# Side-chain changes in a minibinder for tRNA-specific adenosine deaminase

The target was tRNA-specific adenosine deaminase from Cyanobacteriota: MGRRSGRDRNNIDIDPVLAGLDATAFEQHCRWMQRAIALAARAGDAGEVPVGATVADGEGNWMADGENRKERDRDPTAHAEVVAIRAAARSRGDWRLSDCTLYVTLEPCPMCAGAIVHSRLGLLVYGADDPKTGAIRTVENLPDSAASNHRLSVLGGILEAECREQLQAWFGSKRG

The starting minibinder was: PGYLTVRDIVKMFAREAERAKRRGDKEELRKLLDNLKKFKAYIKVEEISKMAGDVIKRIEEALQ

In silico complex, binder last:
Amino acid sequence: MGRRSGRDRNNIDIDPVLAGLDATAFEQHCRWMQRAIALAARAGDAGEVPVGATVADGEGNWMADGENRKERDRDPTAHAEVVAIRAAARSRGDWRLSDCTLYVTLEPCPMCAGAIVHSRLGLLVYGADDPKTGAIRTVENLPDSAASNHRLSVLGGILEAECREQLQAWFGSKRG
Amino acid sequence: PGYLTVRDIVKMFAREAERAKRRGDKEELRKLLDNLKKFKAYIKVEEISKMAGDVIKRIEEALQ
């Protein structure tokens, strides 16, 4: 059965975060994603899979950045999203990020989707789908699962081609 | 939780343009055209960019 849940339709219809999306807001999402892409490039240059993330608060101000650091930090949990979320919470002095938006170049995996839900993030914006481990919509939908009691709005596909091409180029250069 | 993709946004423009065209609502068509052109500047996925271009063309024809 390829049918999608009626919850997604109903939430979109009444979700104020998504209902007001105009060209100005769309441009701003793209600008934040451009920042995440630059962070991903830094991770790639450092020998990491190039995934980047950034967090903006409810007033549109920068809070924190993250990039993949699994190899450098010898930390299997040091994904861009987790790094960014931890830094944002420290900057705020509070684990609750409910007014914040997380921008990430690649669809979160199951670990990061859980971290996103636990942080009470208001909006997740991601670039490229991850057909192997994507846990927002492509393989799983953890935010919309019975294990989640937090309402997360999601905007996918922002600068998708750029985000996907960045990963493809890096993997092509490394596979030699 | 609410979920929206760039592809969904372009489809929404297409639906709203068709509704405005059926009503003869040229002010709404002009608003949709301006906004969709701005959106399209950031859409590089070929299939989605082509979808947006097709909607733009239909709106422009309806405004003539």

Every structure and outcome here came from a computer's prediction of the interface, and none was measured at the bench.

## L to K at position 4 and I to Q at position 9

The starting sequence was our first reference, and this design changed L to K at position 4 and I to Q at position 9. On the binder's short strand, L4 rested against target L18 and made backbone hydrogen bonds with target V154 and G156. In its first helix, I9 grazed target L21 and L155.

The pair was predicted to be strongly deleterious and was dropped. The binder could no longer be placed reliably. Polar groups beside those leucines may have been costly, but neither change could be blamed alone.

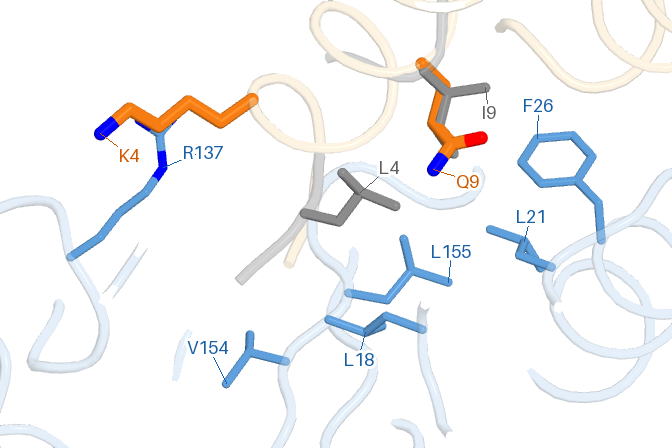
L to K at position 4 and I to Q at position 9, laid onto the reference pose, with old side chains gray, new ones orange and target residues, including L18, L21 and L155, blue. Each close-up shows one of several predicted models, with close polar atoms joined by dashes; the discussion ignores those that don't recur across predictions.

## V to R at position 45

Next came V to R at position 45, in a binder loop where the valine lay against target E160 and A161.

This design underperformed badly in silico, so valine stayed. You might have expected arginine to pair with the glutamate, yet no dependable binding mode emerged. Perhaps the spot suited a compact side chain and could not accommodate a long, charged one.

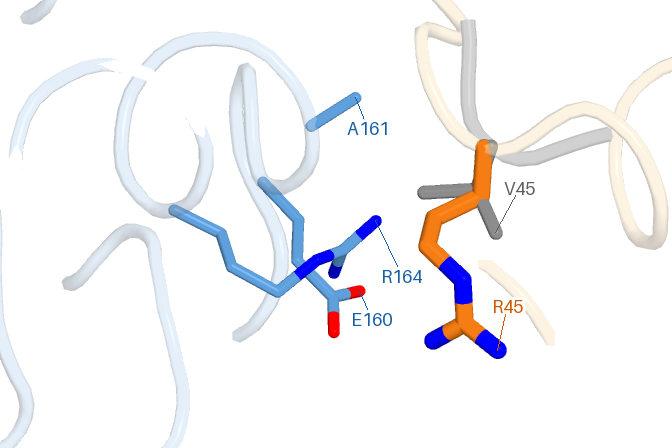
V to R at position 45, overlaid on the reference pose, with target E160, A161 and R164.

## K to E at position 44

One residue earlier in that loop, the change was K to E at position 44. The lysine had only brushed target A161 and E162.

Reversing the charge was predicted to be highly deleterious, and the reference stood. With the binder's placement uncertain, there were no new contacts to read. One plausible cause was repulsion from the target's acidic E160 and E162.

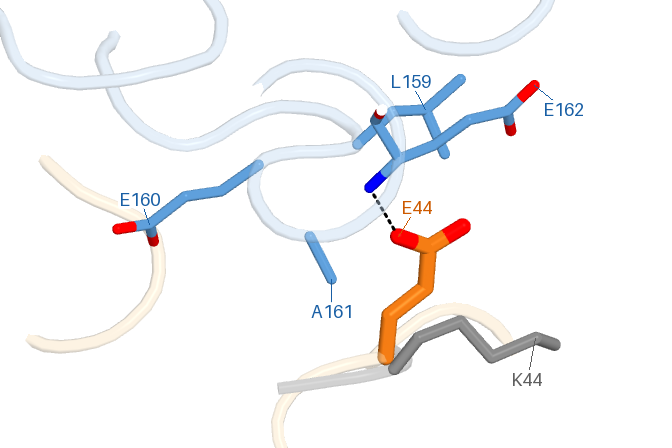
K to E at position 44, beside target L159, E160, A161 and E162.

## Y to Q at position 42

In the binder's second helix, Y to Q at position 42 replaced a ring that nestled against target F26, E27, C30 and L159.

In silico, the design underperformed by a wide margin, and tyrosine was retained. The prediction offered no trustworthy arrangement of the complex. Glutamine, smaller and more polar, probably could not cover this largely hydrophobic patch as a flat aromatic ring had.

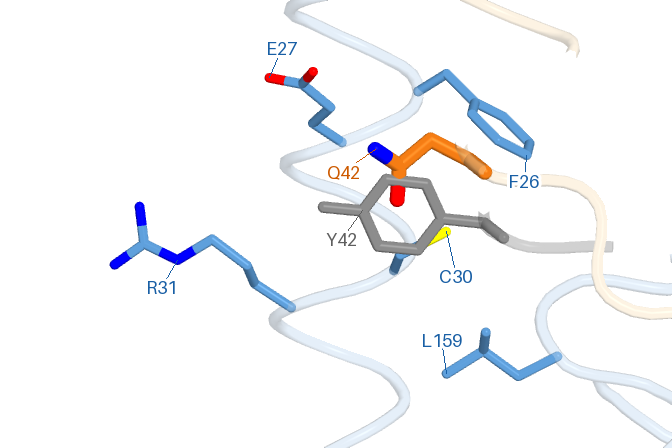
Y to Q at position 42, with target F26, E27, C30 and L159.

## V to N at position 6

The change from V to N at position 6 fell at the start of the binder's first helix. Valine sat against target F26, G157 and I158, with a backbone hydrogen bond to target G156.

Asparagine was predicted to be severely deleterious and was discarded. The binder had no well-defined position on the target. Because the two residues are similar in size, the likelier problem was burying a polar amide against a greasy surface.

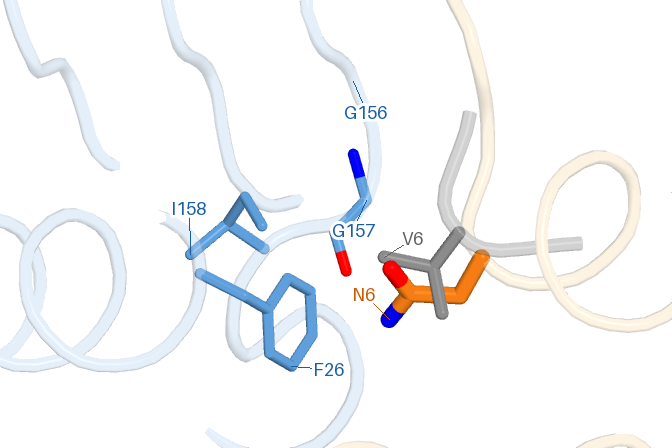
V to N at position 6, superimposed on the reference pose, with target F26, G156, G157 and I158.

## F to Y at position 13

Further along that helix, F to Y at position 13 added a hydroxyl to a ring that had no consistent contact with the target.

This design outperformed the reference in silico and took its place. The tyrosine lightly touched target L21 and D22, and binder N35 gained contact with target D22. The hydroxyl may have made the ring more comfortable at a partly polar rim, though such faint contacts offered only a partial explanation.

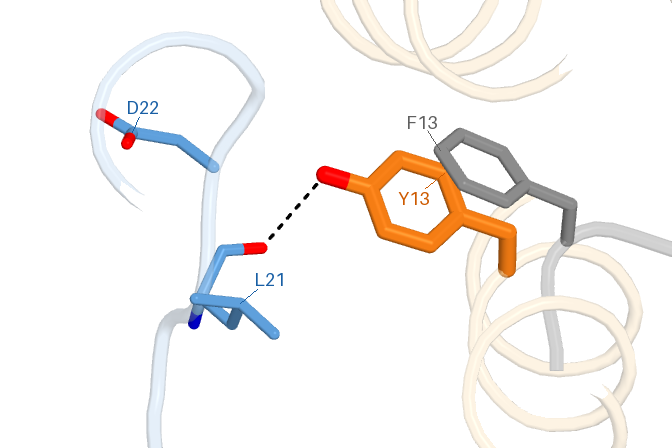
F to Y at position 13, near target L21 and D22.

## K to R at position 38

With Y13 now in the binder, the next design changed K to R at position 38. This lysine, in the second helix, leaned on target A23.

The change was predicted to be beneficial and became part of the reference. Arginine kept the contact with target A23 and added a salt bridge to target E27. Its longer reach and broad polar head may have suited this edge of the site, although the comparison did not establish that charge pairing itself was responsible.

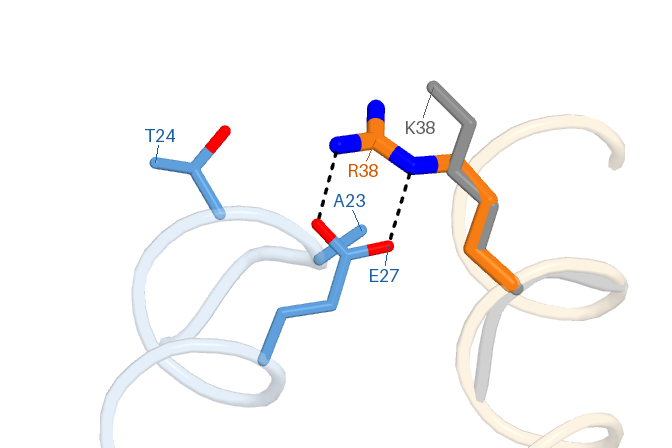
K to R at position 38, with target A23, T24 and E27.

## R to F at position 38

Then R to F at position 38 put an aromatic ring in place of the arginine that touched target A23 and paired with target E27.

The result underperformed sharply in silico, so arginine remained. Phenylalanine still met both target residues, but without the salt bridge. Elsewhere, binder Y13 lost a hydrogen bond to the backbone of target L21, and binder N35 lost contact with target D22 and A23. A rigid, nonpolar ring here seemed to unsettle the neighbouring interface.

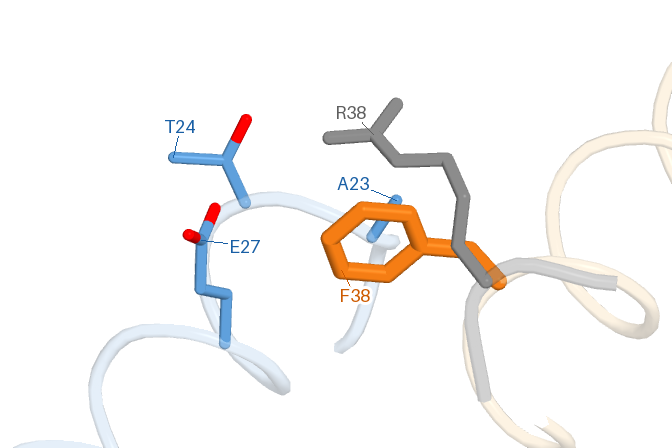
R to F at position 38, beside target A23, T24 and E27.

## E to K at position 28 and F to I at position 39

Two changes arrived together in the binder's second helix: E to K at position 28 and F to I at position 39. The glutamate had no lasting target contact, while the phenylalanine pressed against target D22, A23 and F26.

Together they were predicted to be beneficial, and this design became the reference. Binder K28 formed a salt bridge with target D15, and binder I39 still met target A23 and F26. Binder T5, M12 and R15 also gained contacts with target R137, I14 and I12, respectively. The new charge pair may have helped, or the smaller side chain may have let the binder settle closer, but neither change was tested alone.

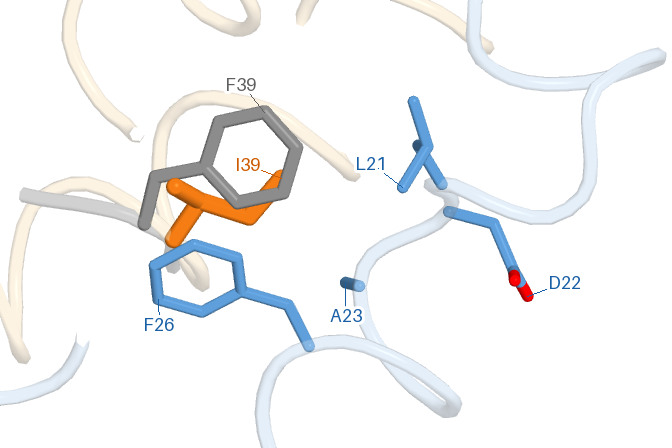
F to I at position 39, with target L21, D22, A23 and F26.

## K to Y at position 11

Back in the binder's first helix, K to Y at position 11 replaced a lysine that lay along target I12.

The prediction was neutral, and the reference kept its lysine. Tyrosine touched the same isoleucine, which suggested that a ring and lysine's hydrocarbon stem served about equally well there.

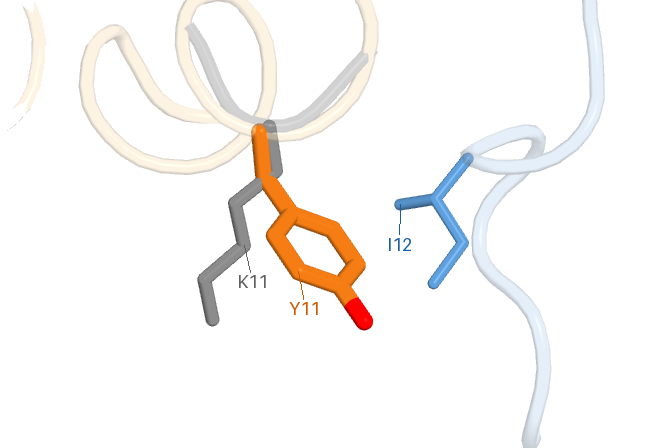
K to Y at position 11, next to target I12.

## R to E at position 38

Now consider a charge reversal, R to E at position 38. In the current reference, this arginine touched target A23, hydrogen-bonded to target T24 and formed a salt bridge with target E27.

The design performed about level with the reference in silico and was not adopted. Glutamate stayed against target A23, but gave up the polar bonds and put its negative charge near target E27. Binder T5 also lost contact with target R137. These contacts did not explain the tolerance, but the salt bridge was apparently dispensable in this background.

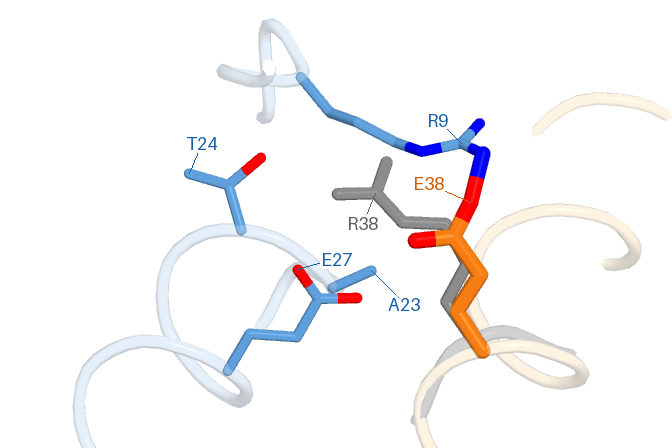
R to E at position 38, with target R9, A23, T24 and E27.

## K to G at position 44

In the binder's loop, K to G at position 44 removed the side chain of a residue that skimmed target A161 and E162.

Losing it was predicted to be neutral, leaving the reference unchanged. Glycine remained in faint contact with target A161, and binder D8 gained a hydrogen bond to target N10. Recall the glutamate at this position: its penalty now looked more like the cost of adding a negative charge than of losing lysine.

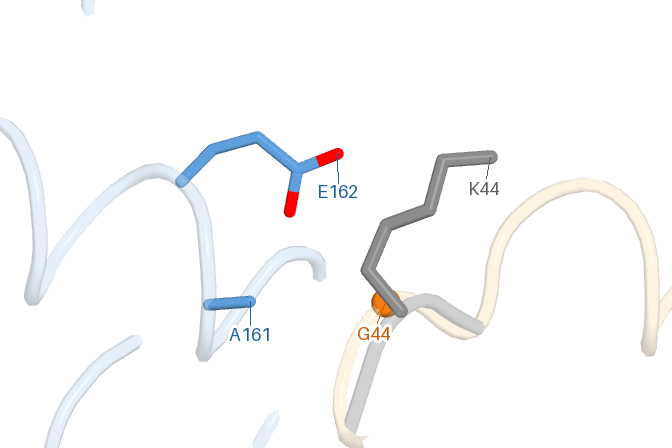
K to G at position 44, near target A161 and E162.

## R to L at position 38

With R to L at position 38, a branched hydrocarbon replaced the arginine that engaged target A23, T24 and E27.

Leucine underperformed heavily in silico and was set aside. It contacted target A23, F26 and E27, and the binder shifted. Binder Y42 gained a hydrogen bond to target E27 and binder I43 reached target F26, but binder V6 and I9 lost that phenylalanine, and binder M12 left target I12.

Both hydrophobic replacements at position 38 had now fared poorly, whereas either charge was tolerated. A reasonable inference was that a polar side chain here helped preserve the surrounding contacts.

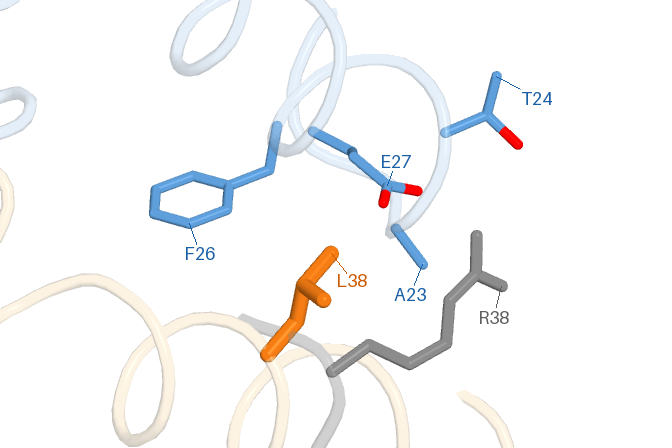
R to L at position 38, with target A23, T24, F26 and E27.

## L to W at position 4

Returning to the binder's strand, we come to L to W at position 4. In this reference, the leucine's steady contacts were its backbone hydrogen bonds with target V154 and G156.

The larger residue was predicted to be neutral and was not carried forward. Tryptophan preserved those bonds, touched target N10, D15 and L18, and hydrogen-bonded to that aspartate. Binder P1 reached target L152, and binder K44 formed a salt bridge with target E162. However, binder M12 lost target I14 and binder R15 lost target I12, so gains and losses may have cancelled.

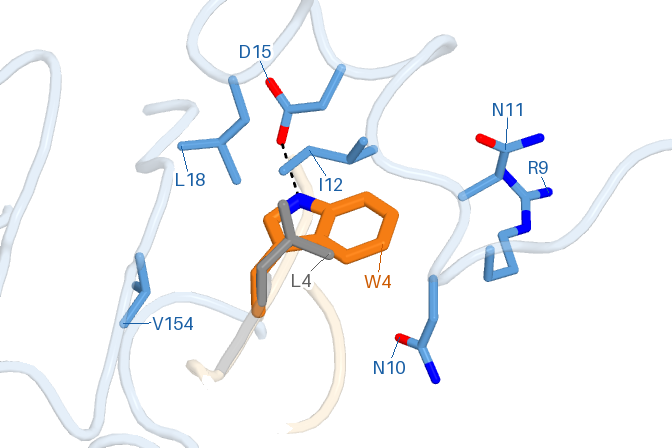
L to W at position 4, with target N10, D15, L18 and V154.

## L to I at position 4

The change from L to I at position 4 moved the branch point of the same leucine, whose backbone paired with target V154 and G156.

In silico, this design neither outperformed nor underperformed the reference, which stayed in place. Isoleucine kept the pairing and added contact with target L21 and L155. The backbone, it seemed, mattered more here than the side chain's shape.

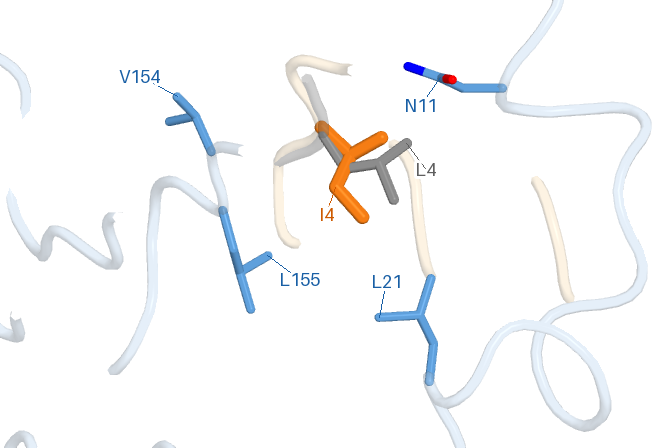
L to I at position 4, beside target L21, V154 and L155.

## L to N at position 4

What about a small polar residue? L to N at position 4 placed an amide where leucine's backbone bonded to target V154 and G156.

The predicted effect was neutral, so leucine stayed. Asparagine retained the strand pairing, touched target D15 and L18, and added hydrogen bonds to target D15 and the backbone of target V154. Binder I9 and M12 reached target L18, and binder K44 paired with target E162, while binder T5 lost target R137 and binder M12 lost target I12.

Such tolerance suggested that the very first design had suffered from lysine specifically, from glutamine at position 9, or from their combination.

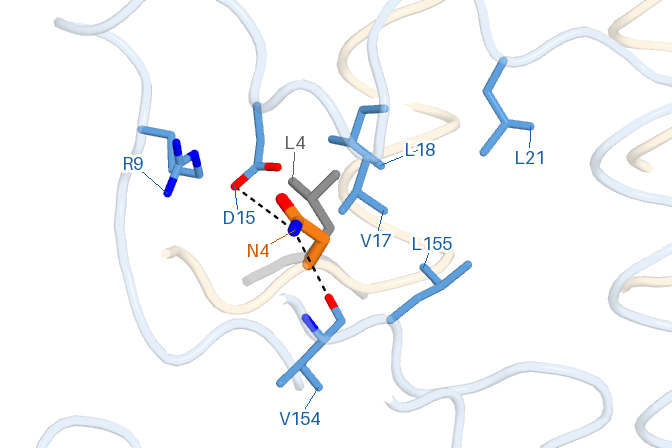
L to N at position 4, with target D15, L18 and V154.

## K to Y at position 31

In the binder's second helix, K to Y at position 31 replaced a lysine in glancing contact with target V17.

This change was predicted to be neutral and was not kept. Tyrosine lay against target I12 and I14, and the binder moved. Binder M12 traded those isoleucines for target D15, V17 and L18, while binder R15 lost target I12. This stretch of the target may have allowed several comparable arrangements.

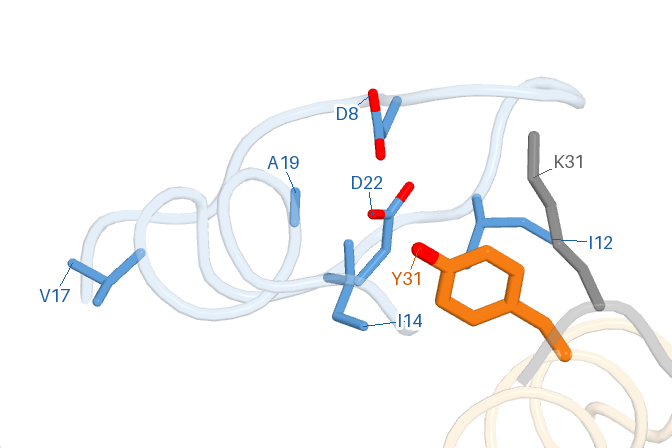
K to Y at position 31, with target I12, I14 and V17.

## The changes carried forward

The best design overall combined F to Y at position 13, E to K at position 28, K to R at position 38 and F to I at position 39. It far outperformed the starting sequence in silico, and its interface was predicted with confidence.

Its sequence was: PGYLTVRDIVKMYAREAERAKRRGDKEKLRKLLDNLKRIKAYIKVEEISKMAGDVIKRIEEALQ

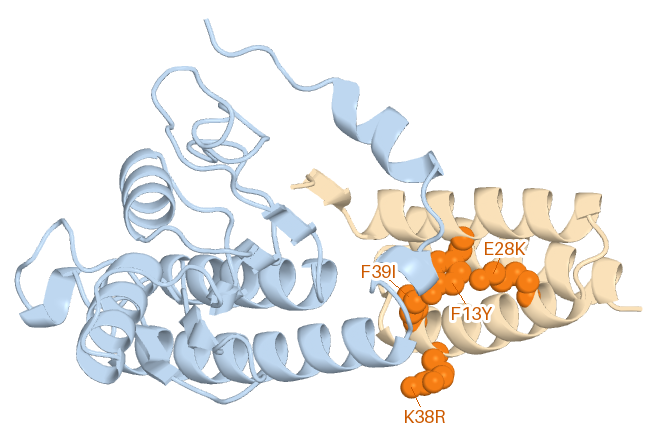
The whole final complex, with the target pale blue, the binder pale orange and the side chains that differ from the start as orange spheres.

So what did this target want from a binder? The predictions favored a short strand paired with target V154 and G156, next to hydrophobic cover for target F26. Binder position 4 contributed through its backbone and accepted leucine, isoleucine, tryptophan or asparagine. The cover came from a small nonpolar side chain at binder position 6, an aromatic ring at 42, and isoleucines at 9 and 39.

Around that core, the predictions favored tyrosine at binder position 13, compact valine at 45, and a polar, charged residue at 38, where arginine beat lysine and glutamate later matched arginine. Lysine at 28, facing target D15, was favored in combination with isoleucine at 39. Tyrosine at binder position 11 or 31 brought no predicted advantage.

The binder changes to avoid, by these predictions, were polar amides at 6 and 42, hydrophobic residues at 38, a negative charge at 44, arginine at 45, and lysine at 4 together with glutamine at 9.